The target is a bacterial peptidyl-prolyl cis-trans isomerase.

Target sequence: MSKMYTSPPELRIDPAKNYTATLQTNKGEVEVEFFPADAPNTVNNFVCLAEDGYFDETPFHRIVKGFVIQGGDPTGTGSGGPGYQFNDETVTRDYERGILAMANAGPNTNGSQFFIVLDDLRGRLPKNYTIFGRVTGGLDVVDAIAETPTASGRSGEKSTPTEPVTLEKVTVSES

Starting nanobody, numbered sequentially rather than by an antibody scheme: DVQLQASGGGSVQAGGSLRLSCVASQNVSSFLATGWYRQVPGSQRERVALIRDGKIKYAGSVEGRFTISRDNAKNSIYLQMNNLKPEDSAVYYCRALLEQFYWGQGTQVTVSS

Every structure and binding outcome here is a prediction, with no measurement behind it.

Trial 1 changes the binder's leucine 32 to methionine, arginine 52 to aspartate and phenylalanine 101 to lysine. In the starting design, the first reference, Leu32 rests against target Thr75 and Arg52 hydrogen-bonds to the backbone of target Pro74. Phe101 pairs backbones with target Met4 and lies against Met4, Tyr54 and Pro74. The likely effect is that binding gets far weaker. The model finds no reliable pose, perhaps because lysine brings charge to a largely nonpolar patch and aspartate cannot donate arginine's hydrogen bond.

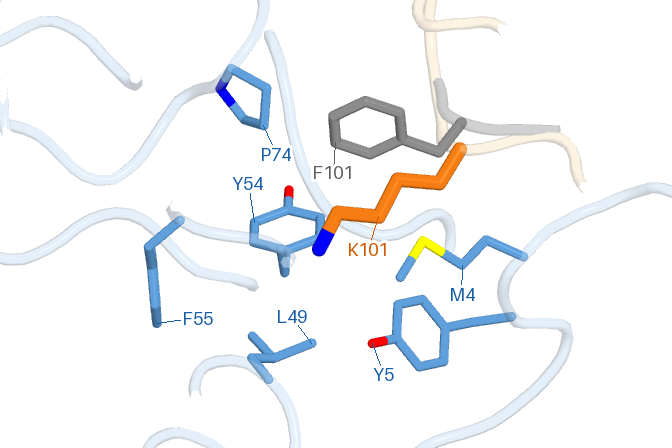
Phenylalanine 101 (gray) to lysine (orange), overlaid on the reference pose, with target residues including Met4, Tyr54 and Pro74 in blue. Throughout, dashed lines are the polar contacts of just the one model drawn; the text goes by what most predictions agree on, which may be fewer bonds.

Trial 2 changes arginine 52 to glycine and lysine 57 to arginine, both in CDR2. Arg52 bonds to target Pro74, while Lys57 forms salt bridges with target Glu57 and Glu168. Modelled with the target, this variant is seemingly a much weaker binder. Its placement is uncertain. Position 57 keeps its charge, so suspicion falls on the missing side chain at 52.

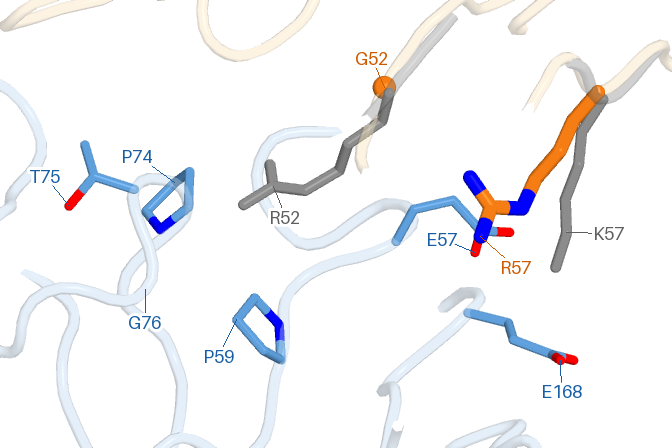
Arginine 52 to glycine and lysine 57 to arginine, overlaid near target Glu57, Pro74 and Glu168.

Trial 3 changes leucine 50 to isoleucine, arginine 95 to tyrosine and leucine 98 to tyrosine. Leu50 contacts target Glu57, Arg95 hydrogen-bonds to the backbone of target Gly53, and Leu98 grazes target Thr75. With these substitutions included, the binder is expected to fall far below the reference. No dependable complex emerges; a rigid tyrosine may be unable to reproduce arginine's backbone bond.

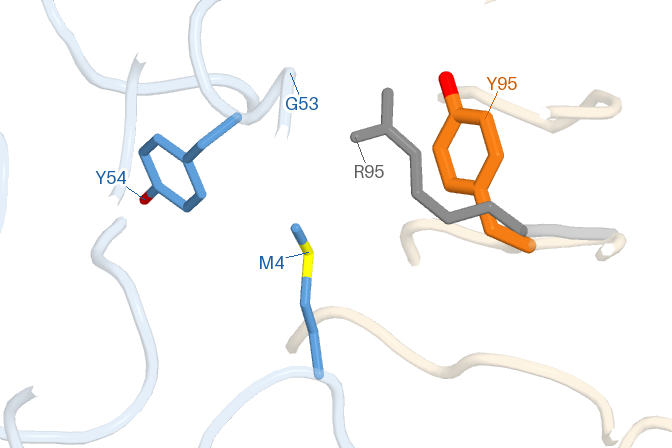
Arginine 95 to tyrosine, overlaid near target Met4, Gly53 and Tyr54.

Trial 4 changes lysine 57 to tyrosine and tyrosine 102 to asparagine. Lys57 pairs with the two target glutamates, and Tyr102 lies along target Ser2 and Lys3. After these substitutions, the binder shows a large loss in predicted affinity. Without a trustworthy pose, the contacts cannot explain which change matters.

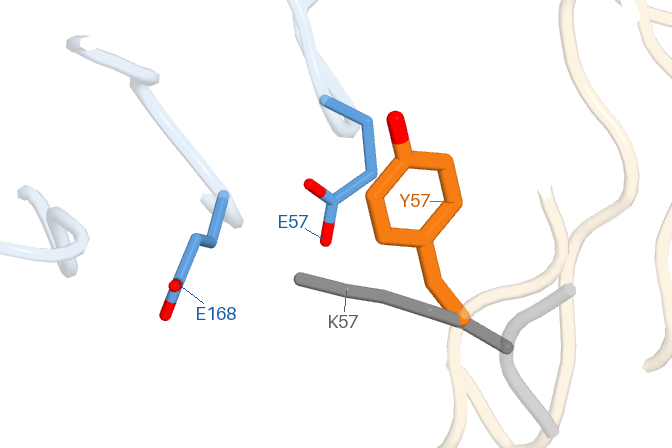
Lysine 57 to tyrosine, with target Glu57 and Glu168.

Trial 5 changes alanine 33 to serine and lysine 55 to arginine. Ala33 has no consistent target contact, and Lys55 only brushes target Pro164. The predicted effect is stronger binding, and this variant becomes the reference. Neither new residue touches the target steadily, so the contacts leave the gain unexplained.

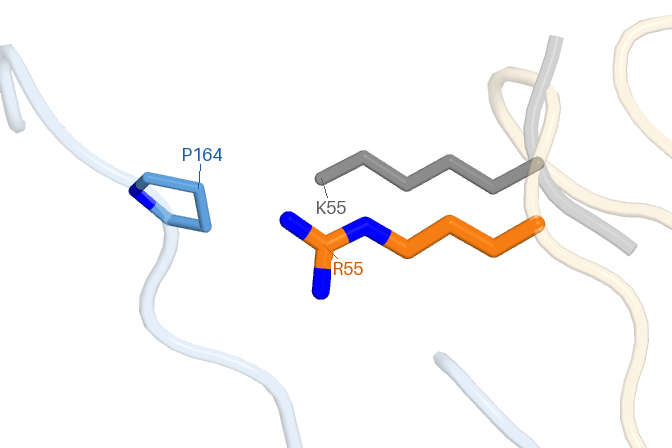
Lysine 55 to arginine, with target Pro164.

Trial 6 changes serine 33 to glutamate, arginine 55 to lysine and lysine 57 to serine. Of these, only Lys57 engages the target steadily, through its salt bridges. The modelled variant appears to bind far more weakly than the reference. It has no settled pose. One possibility is that Glu33 is repelled by the acidic surface around target Asp56 and Glu57.

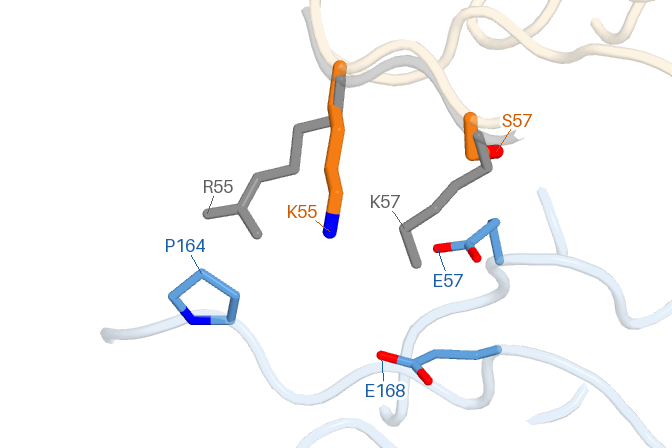
Arginine 55 to lysine and lysine 57 to serine, overlaid near target Glu57, Pro164 and Glu168.

Trial 7 changes arginine 52 to leucine, leucine 97 to lysine and glutamine 100 to tyrosine. Arg52 bonds to target Pro74, Leu97 covers target Pro74 and Thr75, and Gln100 meets target Lys3. As long as it carries all three, the binder is predicted to underperform the reference badly. It cannot be placed reliably, plausibly because the target's Pro74 loop loses a hydrogen bond and faces a charge where it had a nonpolar partner.

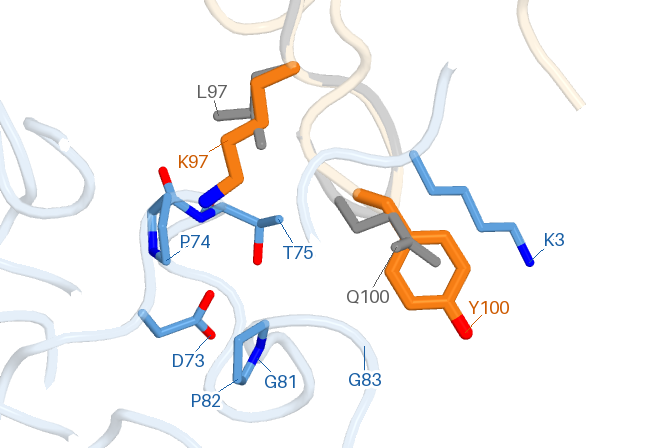
Leucine 97 to lysine and glutamine 100 to tyrosine, overlaid near target Lys3, Pro74 and Thr75.

Trial 8 changes arginine 52 to serine, arginine 95 to isoleucine and leucine 97 to methionine. The arginines bond to the target backbone at Pro74 and Gly53, and Leu97 sits on target Pro74 and Thr75. After the substitutions, computed affinity drops steeply. The binding geometry is unresolved, but serine is probably too short to replace arginine, and isoleucine's side chain has no hydrogen-bond donor.

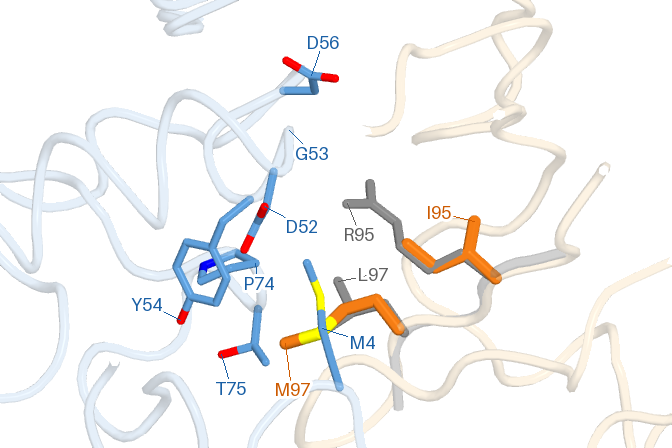
Arginine 95 to isoleucine and leucine 97 to methionine, overlaid near target Gly53, Tyr54, Pro74 and Thr75.

Trial 9 changes lysine 57 to serine, phenylalanine 101 to threonine and tyrosine 102 to threonine. Lys57 bridges to target Glu57 and Glu168, Phe101 contacts target Met4, Tyr54 and Pro74, and Tyr102 contacts target Ser2 and Lys3. The expected effect is that binding gets stronger, and all three substitutions enter the reference.

Ser57 has no lasting contact, so those salt bridges are dispensable here. Thr101 now sits against target Tyr5 and Tyr54, and Thr102 against target Met4. The backbone bond to target Ser2 passes from binder Val2 to Leu4, and binder Asp1 reaches target Met4. Binder Tyr37 trades its hydrogen bond to target Asp56 for contact with Gly53, and binder Arg47 leaves Asp56. Small, strand-favoring threonines may let the target's N-terminal segment lie along CDR3 in a different register.

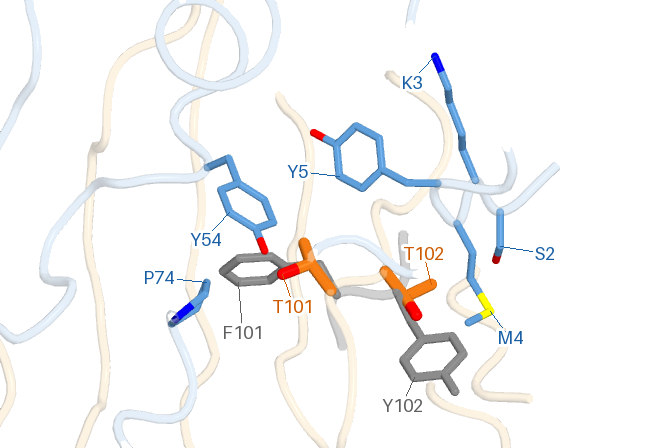
Phenylalanine 101 and tyrosine 102 to threonines, with target Met4, Tyr5 and Tyr54.

Trial 10 changes arginine 52 to leucine and arginine 95 to serine. Arg52 still bonds to target Pro74, while Arg95 now bonds to the backbone of target Tyr54. In the model, this variant is seemingly a far weaker binder. No convincing pose remains, which again suggests that one or both arginines anchor the complex.

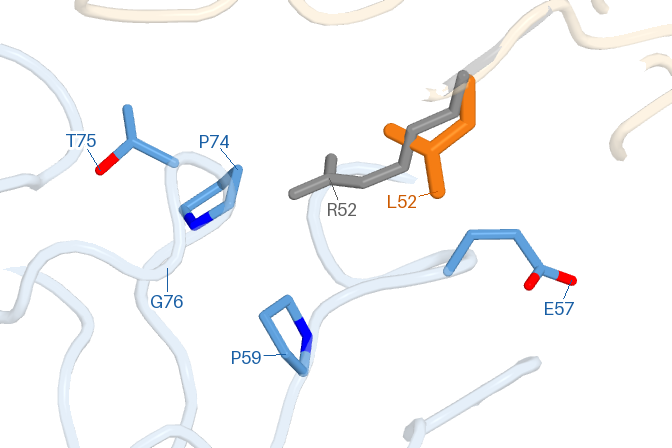
Arginine 52 to leucine, overlaid near target Pro74, Thr75 and Gly76.

Trial 11 changes leucine 32 to phenylalanine and arginine 52 to lysine. The old residues engage target Thr75 and Pro74, respectively. With this pair included, the binder is expected to trail the reference by a wide margin. Its position is uncertain. Positive charge alone may not substitute for arginine's reach and bonding geometry, or the ring at 32 may crowd the target loop.

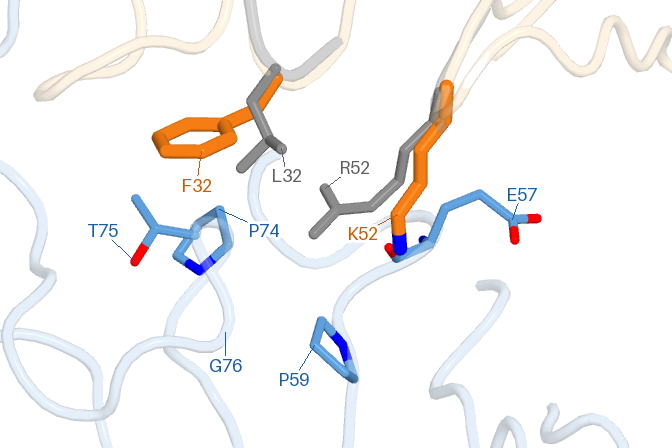
Leucine 32 to phenylalanine and arginine 52 to lysine, overlaid near target Pro74 and Thr75.

Trial 12 changes threonine 101 to phenylalanine and threonine 102 to tyrosine. Between them, the threonines touch target Met4, Tyr5 and Tyr54. After this reversion, the binder shows a predicted loss in affinity. Both aromatics resume their original contacts, and binder Leu4 loses its bond to target Ser2. Salt bridges from binder Asp1 to target Lys3 and binder Arg55 to target Glu57 do not compensate. Because Ser57 stays, this isolates the benefit of the threonine pair, probably a matter of register.

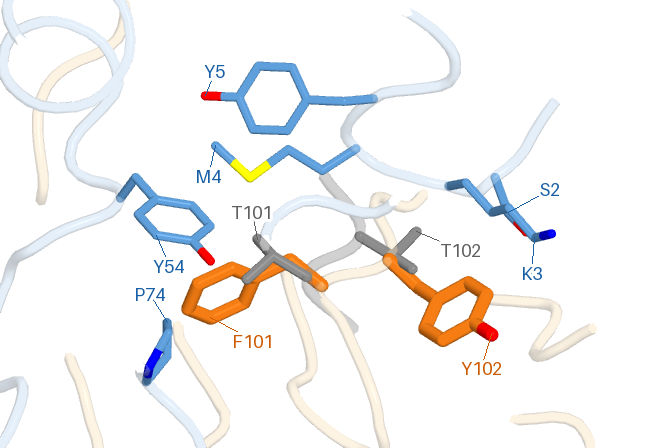
Threonine 101 to phenylalanine and threonine 102 to tyrosine, with target Ser2 through Tyr5, Tyr54 and Pro74.

Trial 13 changes leucine 32 to tyrosine, leucine 97 to phenylalanine and leucine 98 to aspartate. All three leucines meet target Thr75, Leu98 only faintly, and Leu97 also meets target Pro74. The likely effect is much weaker binding. The model settles on no clear complex, possibly because two rings are too bulky where leucines fitted against the loop.

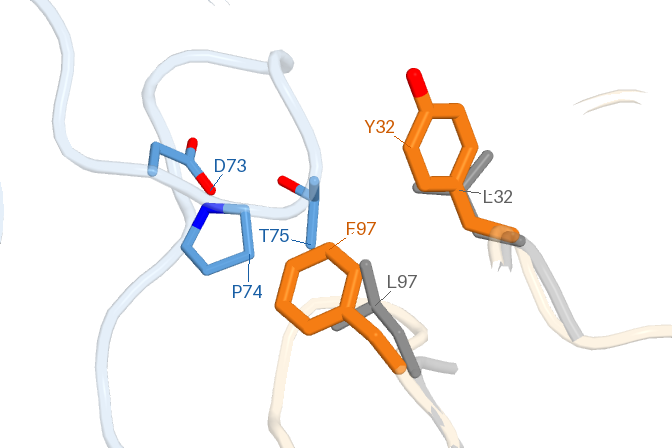
Leucine 32 to tyrosine and leucine 97 to phenylalanine, overlaid near target Asp73, Pro74 and Thr75.

Trial 14 changes serine 33 to threonine, threonine 101 to phenylalanine and threonine 102 to tyrosine. Ser33 has no regular target partner; the threonines meet target Met4, Tyr5 and Tyr54. Modelled in complex, this variant looks like a much weaker binder. The old register returns, with binder Val2 and Trp103 bonding to target Ser2. The drop exceeds that of trial 12, implicating Thr33, although it has no steady target contact to show why.

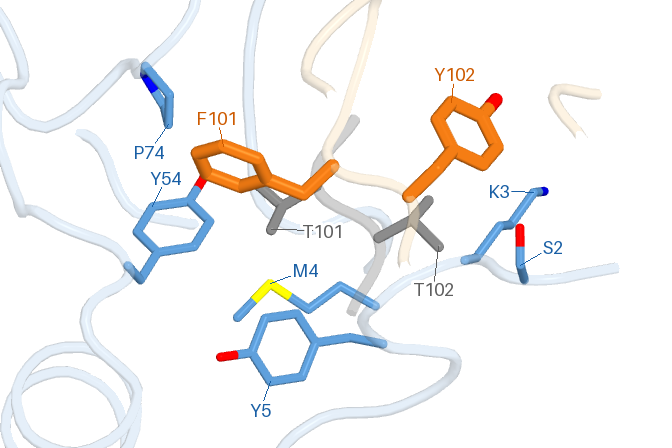
Threonine 101 to phenylalanine and threonine 102 to tyrosine, beside target Ser2, Lys3, Met4 and Tyr54.

Trial 15 changes phenylalanine 31 to leucine and threonine 102 to tyrosine. Phe31 makes no sustained target contact, and Thr102 rests on target Met4. As long as both are included, the binder is predicted to underperform the reference. Tyr102 stays on target Met4, but binder Gln100 loses contact with it. The ring may displace its neighbor, though Leu31 could also contribute. The newer register survives, hinting that position 101 governs it.

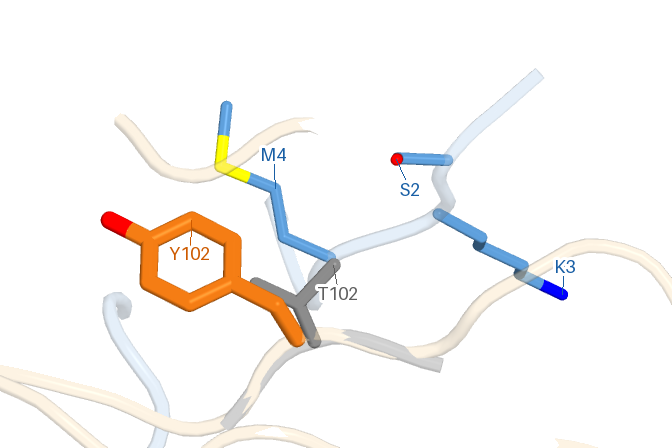
Threonine 102 to tyrosine, with target Ser2, Lys3 and Met4.

Trial 16 changes leucine 32 to histidine, arginine 52 to leucine and threonine 101 to arginine. Leu32 and Arg52 hold target Thr75 and Pro74, and Thr101 adjoins target Tyr5 and Tyr54. After these substitutions, predicted affinity falls far below the reference. No credible pose is found. A lost hydrogen-bond donor at 52 and a long, charged side chain at 101 are both plausible causes.

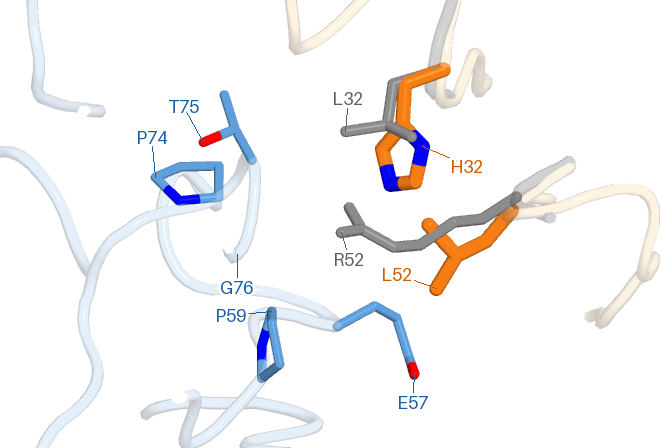
Leucine 32 to histidine and arginine 52 to leucine, overlaid near target Pro74 and Thr75.

Trial 17 changes aspartate 53 to asparagine, threonine 101 to phenylalanine and threonine 102 to tyrosine. Binder Asp53 has no stable target contact; the threonines touch target Met4, Tyr5 and Tyr54. The computed effect is that binding gets weaker. The aromatics regain their former partners, binder Arg95 bonds to target Gly53 again, and Asn53 remains unengaged. The resemblance to trial 12 suggests that the reversion accounts for the loss.

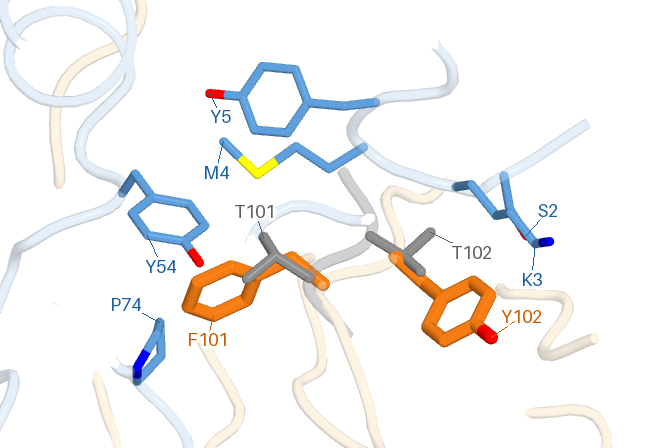
Threonine 101 to phenylalanine and threonine 102 to tyrosine, near target Met4, Tyr5, Tyr54 and Pro74.

Trial 18 changes serine 33 to leucine, threonine 101 to phenylalanine and threonine 102 to tyrosine. Again the threonines lie against target Met4, Tyr5 and Tyr54, while Ser33 lacks a steady partner. Modelled with the target, the variant is seemingly far weaker. The original aromatic contacts return, and Leu33 skims target Asp56 and Glu57. Nonpolar bulk beside these acids may explain why the loss exceeds that of the reversion alone.

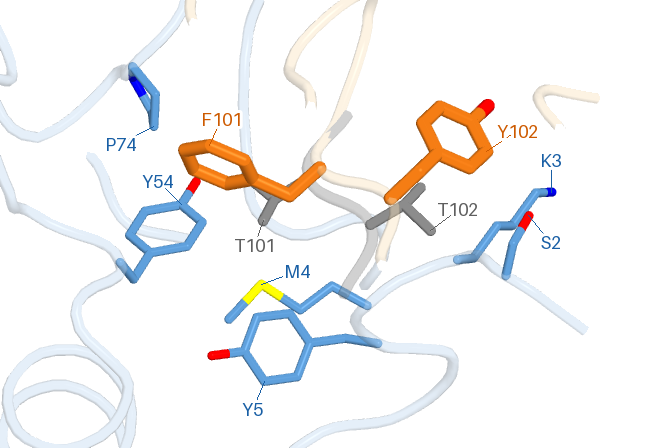
Threonine 101 to phenylalanine and threonine 102 to tyrosine, alongside target Ser2, Lys3, Met4 and Pro74.

The best design is that of trial 9, predicted to bind far better than the start. It carries Ser33, Arg55, Ser57, Thr101 and Thr102.

Final sequence: DVQLQASGGGSVQAGGSLRLSCVASQNVSSFLSTGWYRQVPGSQRERVALIRDGRISYAGSVEGRFTISRDNAKNSIYLQMNNLKPEDSAVYYCRALLEQTTWGQGTQVTVSS

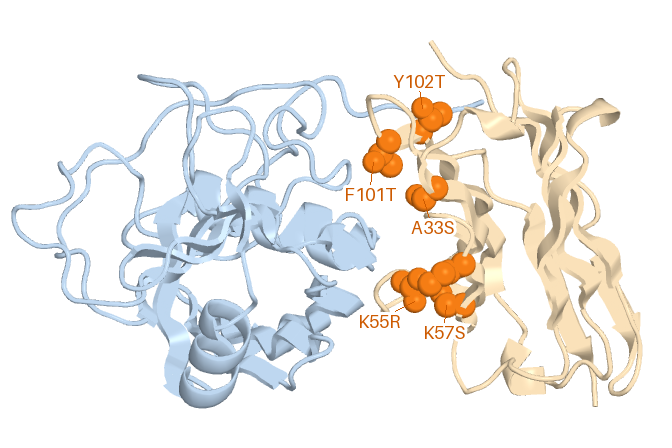
The final complex, with the target pale blue, the binder pale orange and side chains that differ from the start as orange spheres.

The predictions most clearly favor compact threonines at binder positions 101 and 102, against target Met4, Tyr5 and Tyr54. Unvaried framework residues support this arrangement: Leu4 and Trp103 hydrogen-bond to the target's N-terminal segment, Gln44 and Arg45 engage target Glu51, and Arg47 forms a salt bridge with target Glu57.

They also favor arginines at binder positions 52 and 95, long donors that reach the target backbone at Pro74 and Tyr54, and leucines at 32 and 97 against the target's Pro74–Thr75 loop. Every variant altering one of these four is predicted to be far weaker, though none is changed alone. Small serine suits binder position 33, where its gain cannot be separated from that of Arg55, and position 57 can do without its salt bridges.

The changes to avoid, on these predictions, are a return to the aromatic pair at 101 and 102 and, more tentatively, replacement of Arg52 or Arg95, rings at 32 or 97, positive charge at 97 or 101, and side chains larger than serine at 33.